Engineer: The target is the CBM39 domain of beta-1,3-glucan-binding protein from Hyphantria cunea: YQVPQVTVQALKPRGFKASIPDSPSVSLFVFQGNINRAISKSDIGTISGEILKAKDGRWTFEDPNVELKVGDVVNYYVVVVSNRGGYIKDNLSFTVSALED

The starting nanobody, numbered sequentially, is: QGQLVESGGGLVQPGGSLRLSCADAGSIFSSYTLAWYRQAPGKERELVARIFVNGFTYYADFVKGRFTISRDNAKSTLYLQMNSLKPEDTAMYYCARQSFGTRGGNYYWGQGTRVTVSA

Predicted structure:
Amino acid sequence: YQVPQVTVQALKPRGFKASIPDSPSVSLFVFQGNINRAISKSDIGTISGEILKAKDGRWTFEDPNVELKVGDVVNYYVVVVSNRGGYIKDNLSFTVSALED
Amino acid sequence: QGQLVESGGGLVQPGGSLRLSCADAGSIFSSYTLAWYRQAPGKERELVARIFVNGFTYYADFVKGRFTISRDNAKSTLYLQMNSLKPEDTAMYYCARQSFGTRGGNYYWGQGTRVTVSA
């Protein structure tokens, strides 16, 4: 199992989403991120969540209250747990280029 | 939400073993990701081990198979079995409970238990 590409979106007027496709083997998705600050896999993110169920074919973390602007950087890591073990994908970065509906 | 209470620390010789416990008086223990952190004098607090809601475990590289994190949801207790202890393991050890959700999360910390490894 390899952690798939993480889809990230900054939303208007506020909000943030990070998601991966569902797979039969996946049982947990964790997002940990900081806005405009570094993060390491030993840190708790200021935007974070643990997702226990897929919905509509995706494992989706969403923070509807976070306010992002163009130029903000979300530094993050994710944890995906499958029937074969746990997988961390770290040193990820998202630069907000536009806000989406 | 109850306070986290660590116990089981003490003085031990190099190569020895200790078992740390963390009791949670809270009613939703099984809904949390739990962790052990440590802080040596003059150093920053560092992750030792984490156990996720579904039982998956993650260990810091310095653990190298010497420590085992576990949880007993029926007793609302988190454990850290520490074997082959070294002087560099000397620190205050803290348990932590992270609340997660789609709205972000927080850590809740215990007060710590001291582990001293010396000849």
């Amino acid at each position: 199992y390899q952690v798939p590409q993480v889809t990230v979106q900054a939303l208007k007027p506020r909000g943030f989403k990070a998601s991966i496709p569902d797979s039969p083997s996946v049982s947990l998705f964790v997002f940990q991120g900081n806005i405009n600050r570094a993060i390491s896999k030993s840190d708790i993110g200021t935007i974070s969540g643990e997702i226990l169920k897929a919905k509509d074919g995706r494992w989706t973390f969403e923070d509807p209250n976070v306010e992002l602007k163009v130029g903000d950087v979300v530094n993050y890591y994710v944890v995906v747990v499958s029937n074969r073990g746990g997988y961390i994908k770290d040193n990820l970065s998202f630069t907000v280029s536009a806000l989406e509906d | 939400q109850g306070q986290l209470v660590e116990s089981g620390g003490g003085l031990v010789q190099p190569g020895g073993s200790l078992r740390l416990s963390c009791a949670d008086a809270g009613s939703i223990f099984s809904s949390y990701t739990l962790a052990w952190y440590r802080q040596a004098p003059g150093k920053e607090r560092e992750l030792v081990a984490r156990i996720f809601v579904n039982g998956f475990t993650y260990y810091a590289d310095f653990v190298k198979g010497r420590f085992t994190i576990s949880r007993d949801n029926a007793k609302s207790t988190l454990y850290l079995q520490m074997n082959s202890l070294k002087p560099e393991d000397t620190a205050m050890y803290y348990c932590a409970r992270q609340s997660f959700g789609t709205r972000g999360g927080n850590y809740y910390w215990g007060q710590g238990t001291r582990v001293t490894v010396s000849a």

Analyst: All structures and binding effects here come from computation rather than measurement.

Engineer: The first variant changes the binder by T33Y, F56T and Y107G. What do the old residues touch, and what happens?

Analyst: T33 in CDR1 hydrogen-bonds to target E50, F56 in CDR2 lies against target V81, G85 and G86, and Y107 in CDR3 meets target I44. The modelled interface probably deteriorates, and no reliable pose emerges. Losing aromatic surface or crowding position 33 could be responsible. The starting design remains the reference, which each variant builds on and is compared with.

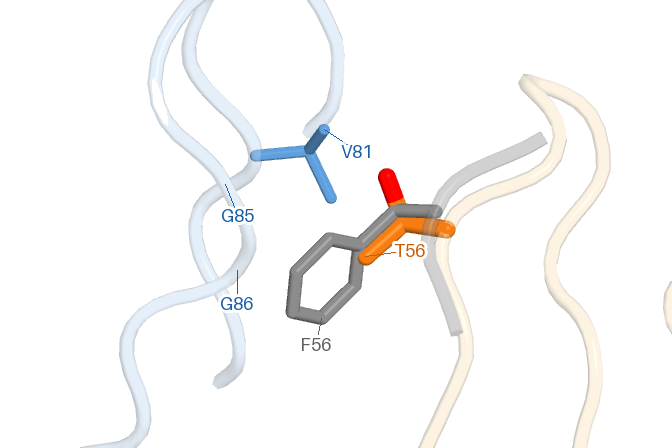
F56T beside target V81, G85 and G86, with the old side chain gray, the new one orange and target residues blue. Each close-up shows one of several predicted models, with close polar atoms joined by dashes; the text goes by what most predictions agree on, which may be fewer bonds.

Engineer: What about Q98V, G101S and R103G in CDR3?

Analyst: The old residues only graze the target: Q98 at Q32, I44 and S48, G101 at S48, E50 and F61, and R103 around D63. The modelled interface deteriorates and the binder's placement is uncertain. Such faint contacts don't explain the loss.

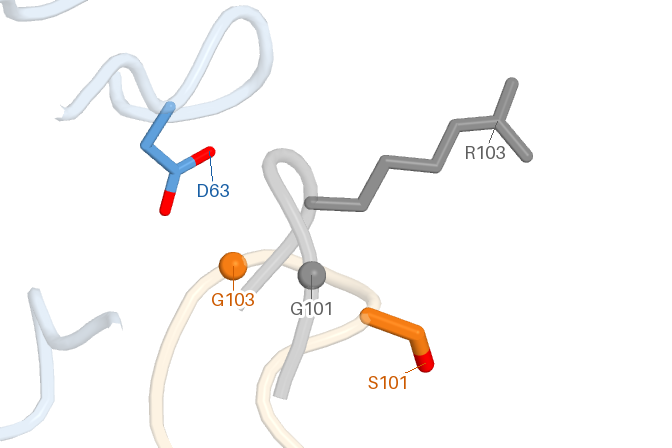
R103G and G101S near target D63, with the old binder overlaid on the new pose.

Engineer: And V53I with N54K in CDR2?

Analyst: V53 rests on target L52, and N54 hydrogen-bonds to target S27. The modelled interface improves, making this the reference. I53 now meets target E50, K54 lies against target L28 and V81, and binder F56 gains target V79. Lysine's long hydrocarbon stem may help cover this hydrophobic patch.

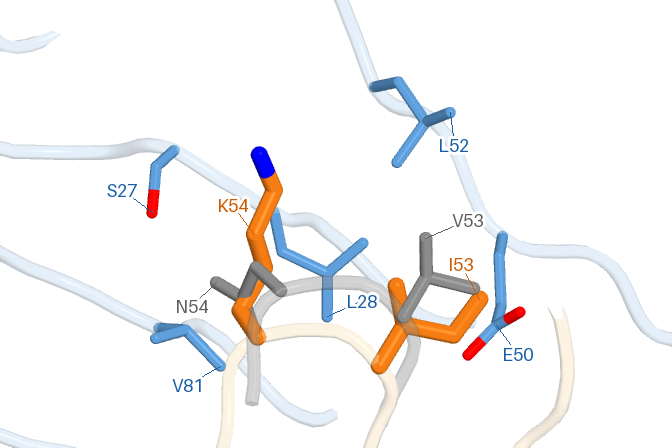
N54K and V53I among target S27, L28, E50, L52 and V81.

Engineer: How do F100Y, G101S and Y107E fare?

Analyst: F100 covers target V30 and S48 through E50, G101 brushes target T46 through S48, and Y107 contacts target I44. The modelled interface improves, and all three changes carry forward. Y100 stays over target S48 through E50 and hydrogen-bonds to E50, S101 has no stable contact, and E107 keeps I44. Binder Y58 also gains target S42, and binder Q98 bonds to target S48. Tyrosine's hydroxyl plausibly suits the carboxylate, though its contribution isn't isolated.

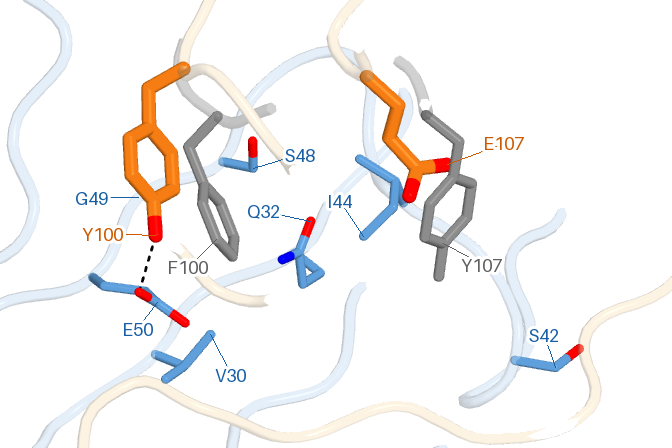
F100Y and Y107E with target V30, I44 and S48 through E50.

Engineer: What follows from K54Q, Q98N and Y100T?

Analyst: K54 contacts target L28 and V81. Q98 bonds to target Q32 and S48 and touches I44, while Y100 covers target S48 through E50. The modelled interface deteriorates sharply, leaving no dependable pose. All three replacements are shorter and may fail to reach their partners.

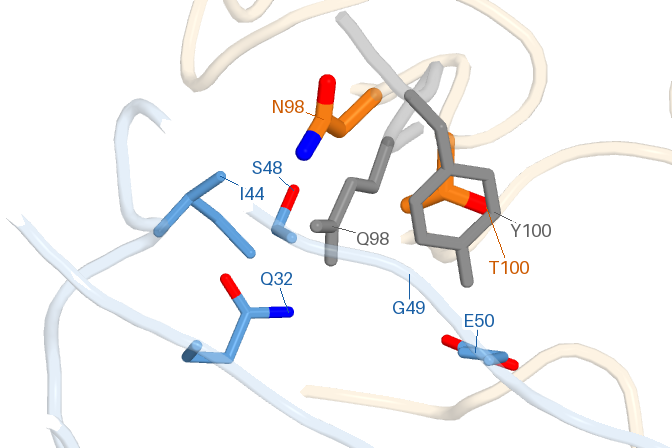
Y100T and Q98N with target Q32, I44 and S48 through E50.

Engineer: How about R103G with E107Q?

Analyst: R103 only skims target T46, and E107 sits against target I44. There is a slight improvement in the modelled interface, so this becomes the reference. G103 lightly touches target T46 and D63, and Q107 keeps I44. Neither charge seems necessary, but the contacts don't explain the gain.

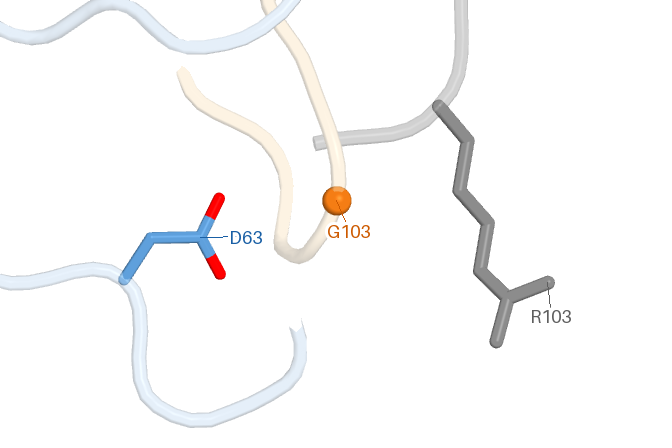
R103G near target D63, with the old binder overlaid on the new pose.

Engineer: What do Y58G and Q98N do?

Analyst: Y58 in CDR2 lies against target K41, S42 and I88, and Q98 against target I44. The modelled interface deteriorates greatly, with no clear placement. Removing the ring probably leaves a gap, though shortening residue 98 may also matter.

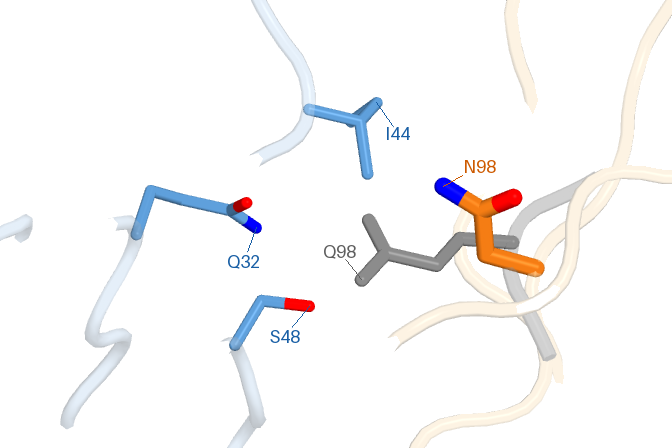
Q98N beside target Q32, I44 and S48.

Engineer: And F52K with Q107I?

Analyst: F52 in CDR2 covers target V30 and V79, while Q107 meets target I44. The pair brings a large deterioration in the modelled interface, and the pose is unresolved. Burying a charge against valines would be costly, although Q107I could contribute.

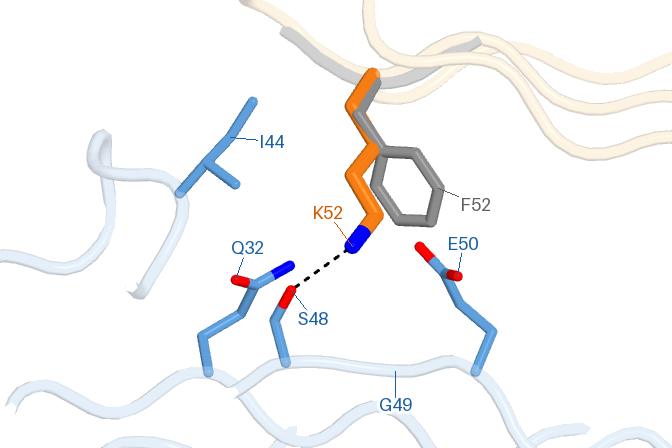
F52K with target Q32, I44 and S48 through E50, with the old binder overlaid on the new pose.

Engineer: What happens with Y100R and G105R?

Analyst: Y100 lies along target S48 through E50, and G105 grazes target G45 and S48. The modelled interface holds about level, so the reference stays. R100 forms a salt bridge with target E50 and R105 meets target T46, but binder R50 loses target I44. The new contacts may simply offset what is lost.

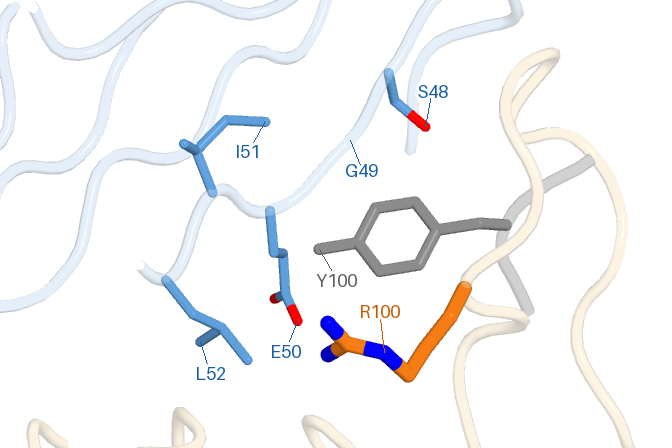
Y100R along target S48 through L52.

Engineer: What about F52N and Q98M?

Analyst: F52 sits on target V30 and V79, and Q98 on target I44. The modelled interface deteriorates severely, without a trustworthy pose. Both polar replacements of F52 accompany large losses, suggesting that the valines need a hydrophobic partner, though neither change comes alone.

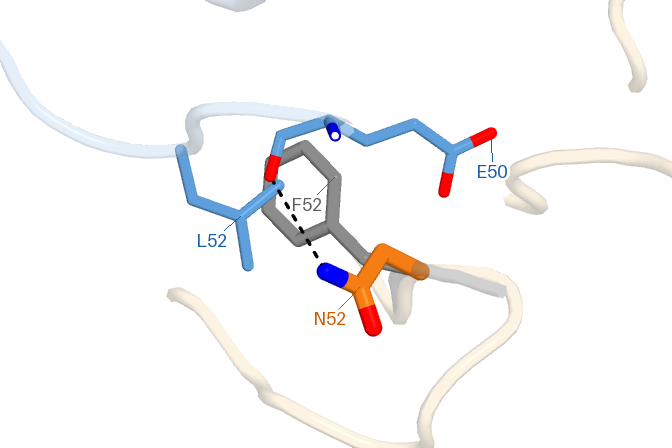
F52N with target E50 and L52, with the old binder overlaid on the new pose.

Engineer: How does T102H with G105Q compare?

Analyst: T102 has no lasting target contact, and G105 brushes target G45 and S48. The modelled interface is essentially unchanged, and neither change is kept. H102 skims target D63 through N65. Q105 hydrogen-bonds to target S48 and the backbone of I44 and G45. Binder F56 gains target V81, while binder K54 loses target S27. The added bonds may only repay the cost of displacing water.

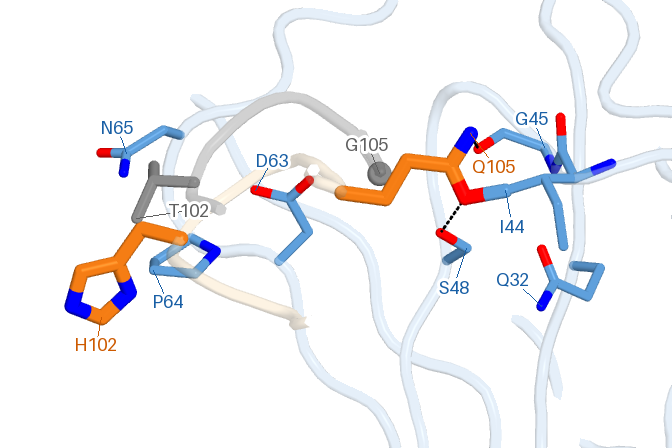
G105Q and T102H with target I44, G45, S48 and D63 through N65.

Engineer: And Q98I, G104S and N106T?

Analyst: Q98 contacts target I44, G104 grazes target T46 and D63, and N106 has no steady partner on the target. Here the modelled interface improves greatly, giving a new reference. I98 keeps I44, while S104 hydrogen-bonds to the target backbone at T46 and S48 and rests against I47. T106 remains unengaged, and binder F56 gains target V81. Serine may fasten the loop to this strand while isoleucine better matches hydrophobic I44, but their shares can't be separated.

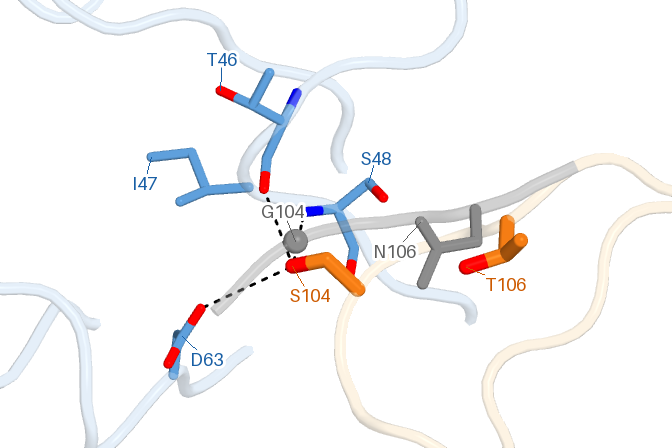
G104S and N106T with target T46, I47, S48 and D63.

Engineer: What comes of Y58R, S104G and Q107E?

Analyst: Y58 touches target K41 and I88, S104 bonds to the target backbone, and Q107 meets target I44. The modelled interface deteriorates heavily. R58 bonds to the backbone of K41 but brings like charges together, while G104 and E107 make only glancing contacts. Binder R50 and F52 find new partners, but F52 loses target V79, and binder K54 loses target S27 and V81. Repulsion and the missing serine bonds are both plausible causes.

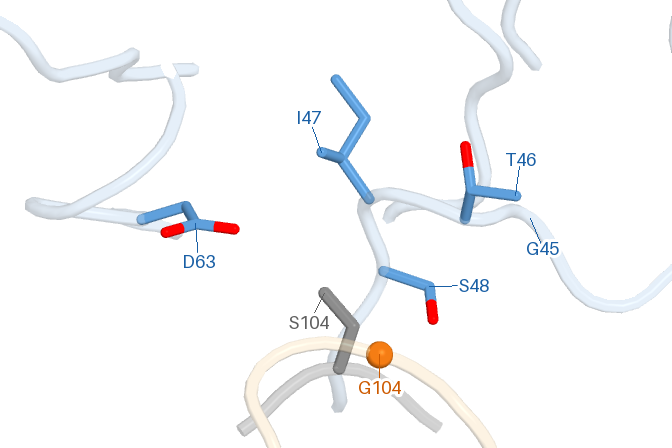
S104G beside target G45 through S48 and D63.

Engineer: How about F56M and Y100K?

Analyst: F56 spans target V79, V81, G86 and I88. Y100 covers target S48 through E50 and bonds to Q32 and E50. A steep deterioration of the modelled interface follows, with no settled pose. Since arginine at 100 is tolerated alongside G105R, positive charge alone is an unlikely explanation. Losing both rings may matter more.

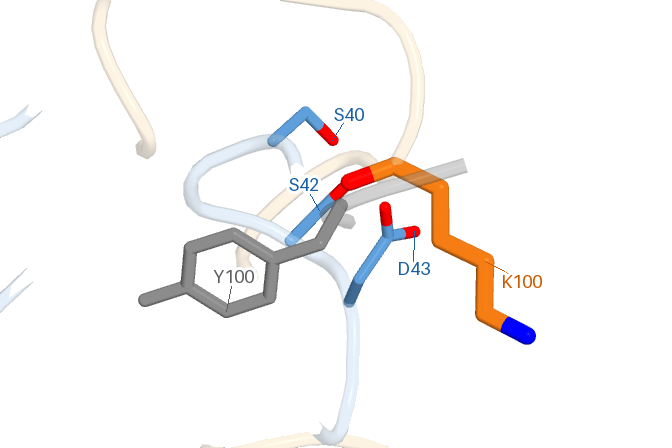
Y100K with target S40, S42 and D43, with the old binder overlaid on the new pose.

Engineer: And R50H with F56I?

Analyst: Binder R50 in CDR2 leans on target I44, and F56 covers target V79, V81, G86 and I88. The modelled interface again deteriorates greatly, and the binder can't be placed reliably. Histidine may lack arginine's reach, and branched isoleucine may fit this patch less well than a flat ring.

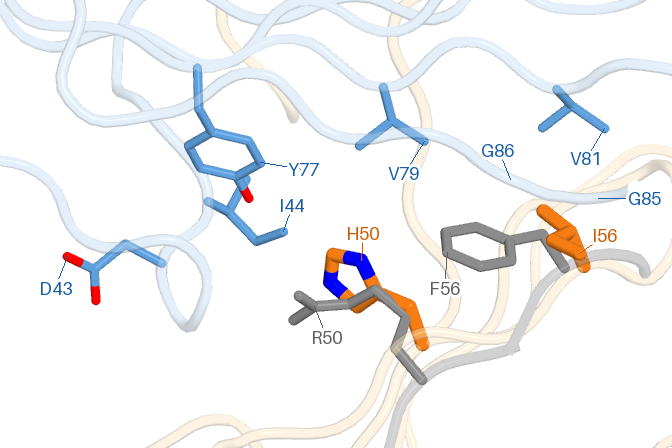
F56I and R50H with target I44, Y77, V79, V81 and G86.

Engineer: What do T33S, Y58I and G105A give?

Analyst: T33 bonds to target E50, Y58 contacts target K41 and I88, and G105 bonds through its backbone to target S48. The modelled interface deteriorates. S33 and I58 keep those partners, but A105 only brushes target I44 and S48. Gains elsewhere include a salt bridge from binder R50 to target E50, yet binder F52 loses target V79 and binder K54 loses target S27 and V81. The lost backbone bond and looser hydrophobic cover may outweigh the gains.

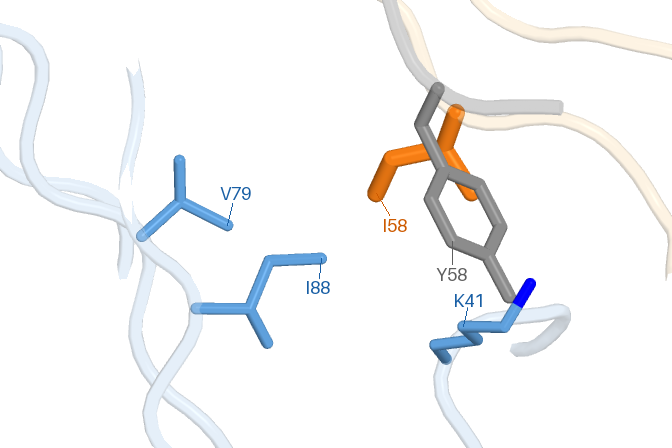
Y58I beside target K41, V79 and I88.

Engineer: What about F56Y, Y58M and S104V?

Analyst: F56 covers target V79, V81, G86 and I88, Y58 meets target K41 and I88, and S104 bonds to target T46 and S48. The modelled interface deteriorates sharply. Y56 loses I88, M58 keeps its partners and adds V79, and V104 touches T46 without the hydrogen bonds. Binder R50 gains bonds to target K41 and Y77, but binder L47, F52 and K54 lose target S42, V79 and S27, respectively. Valine's lack of a hydroxyl is a likely factor, consistent with the variant containing S104G.

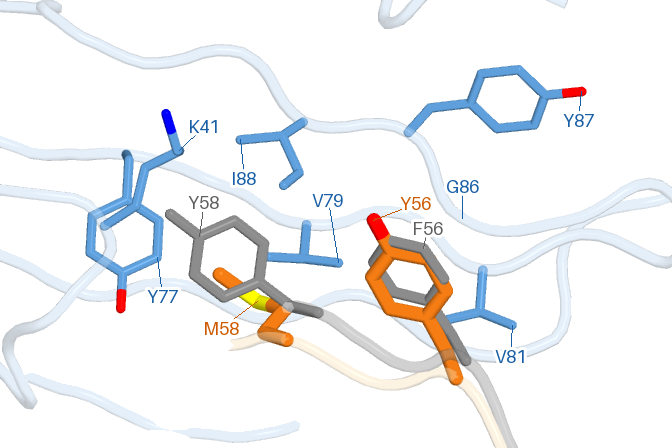
F56Y and Y58M with target K41, V79, V81, G86 and I88.

Engineer: Which design is best overall?

Analyst: The reference carrying V53I, N54K, Q98I, F100Y, G101S, R103G, G104S, N106T and Y107Q. Its modelled interface improves greatly on the start and is confidently predicted. Its sequence is: QGQLVESGGGLVQPGGSLRLSCADAGSIFSSYTLAWYRQAPGKERELVARIFIKGFTYYADFVKGRFTISRDNAKSTLYLQMNSLKPEDTAMYYCARISYSTGSGTQYWGQGTRVTVSA

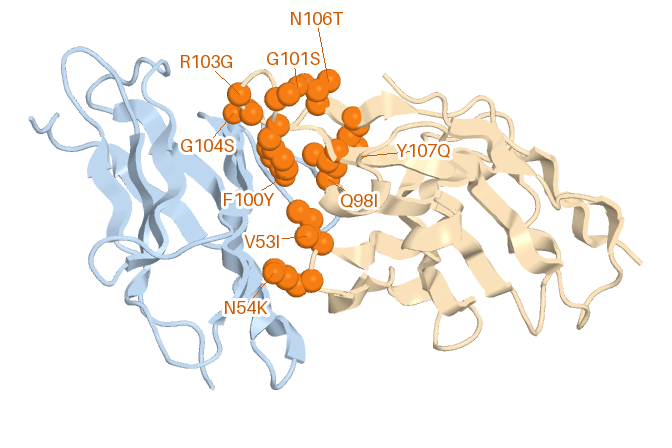
The final complex, with the target pale blue, the binder pale orange and side chains that differ from the start as orange spheres.

Engineer: What does this target want from a binder?

Analyst: The predictions favor broad hydrophobic cover from CDR2: F52 on target V30 and V79, F56 on target V79, V81, G86 and I88, Y58 on target K41 and I88, and a long K54 reaching target L28 and V81. Binder R50, I98 and Q107 surround target I44, with tyrosine and glutamate also tolerated at 107, while framework L47 meets target S42.

Along the target's T46 to E50 strand, they favor well-placed hydrogen bonds: from a small hydroxyl side chain at binder 104, from the backbone of binder G105, and from binder T33 and Y100 to E50.

They disfavor polar residues at binder 52, replacing F56 or Y58, and removing the hydroxyl at 104, while larger side chains at 105 bring no evident gain. Because the changes come in groups, each of these preferences remains an inference.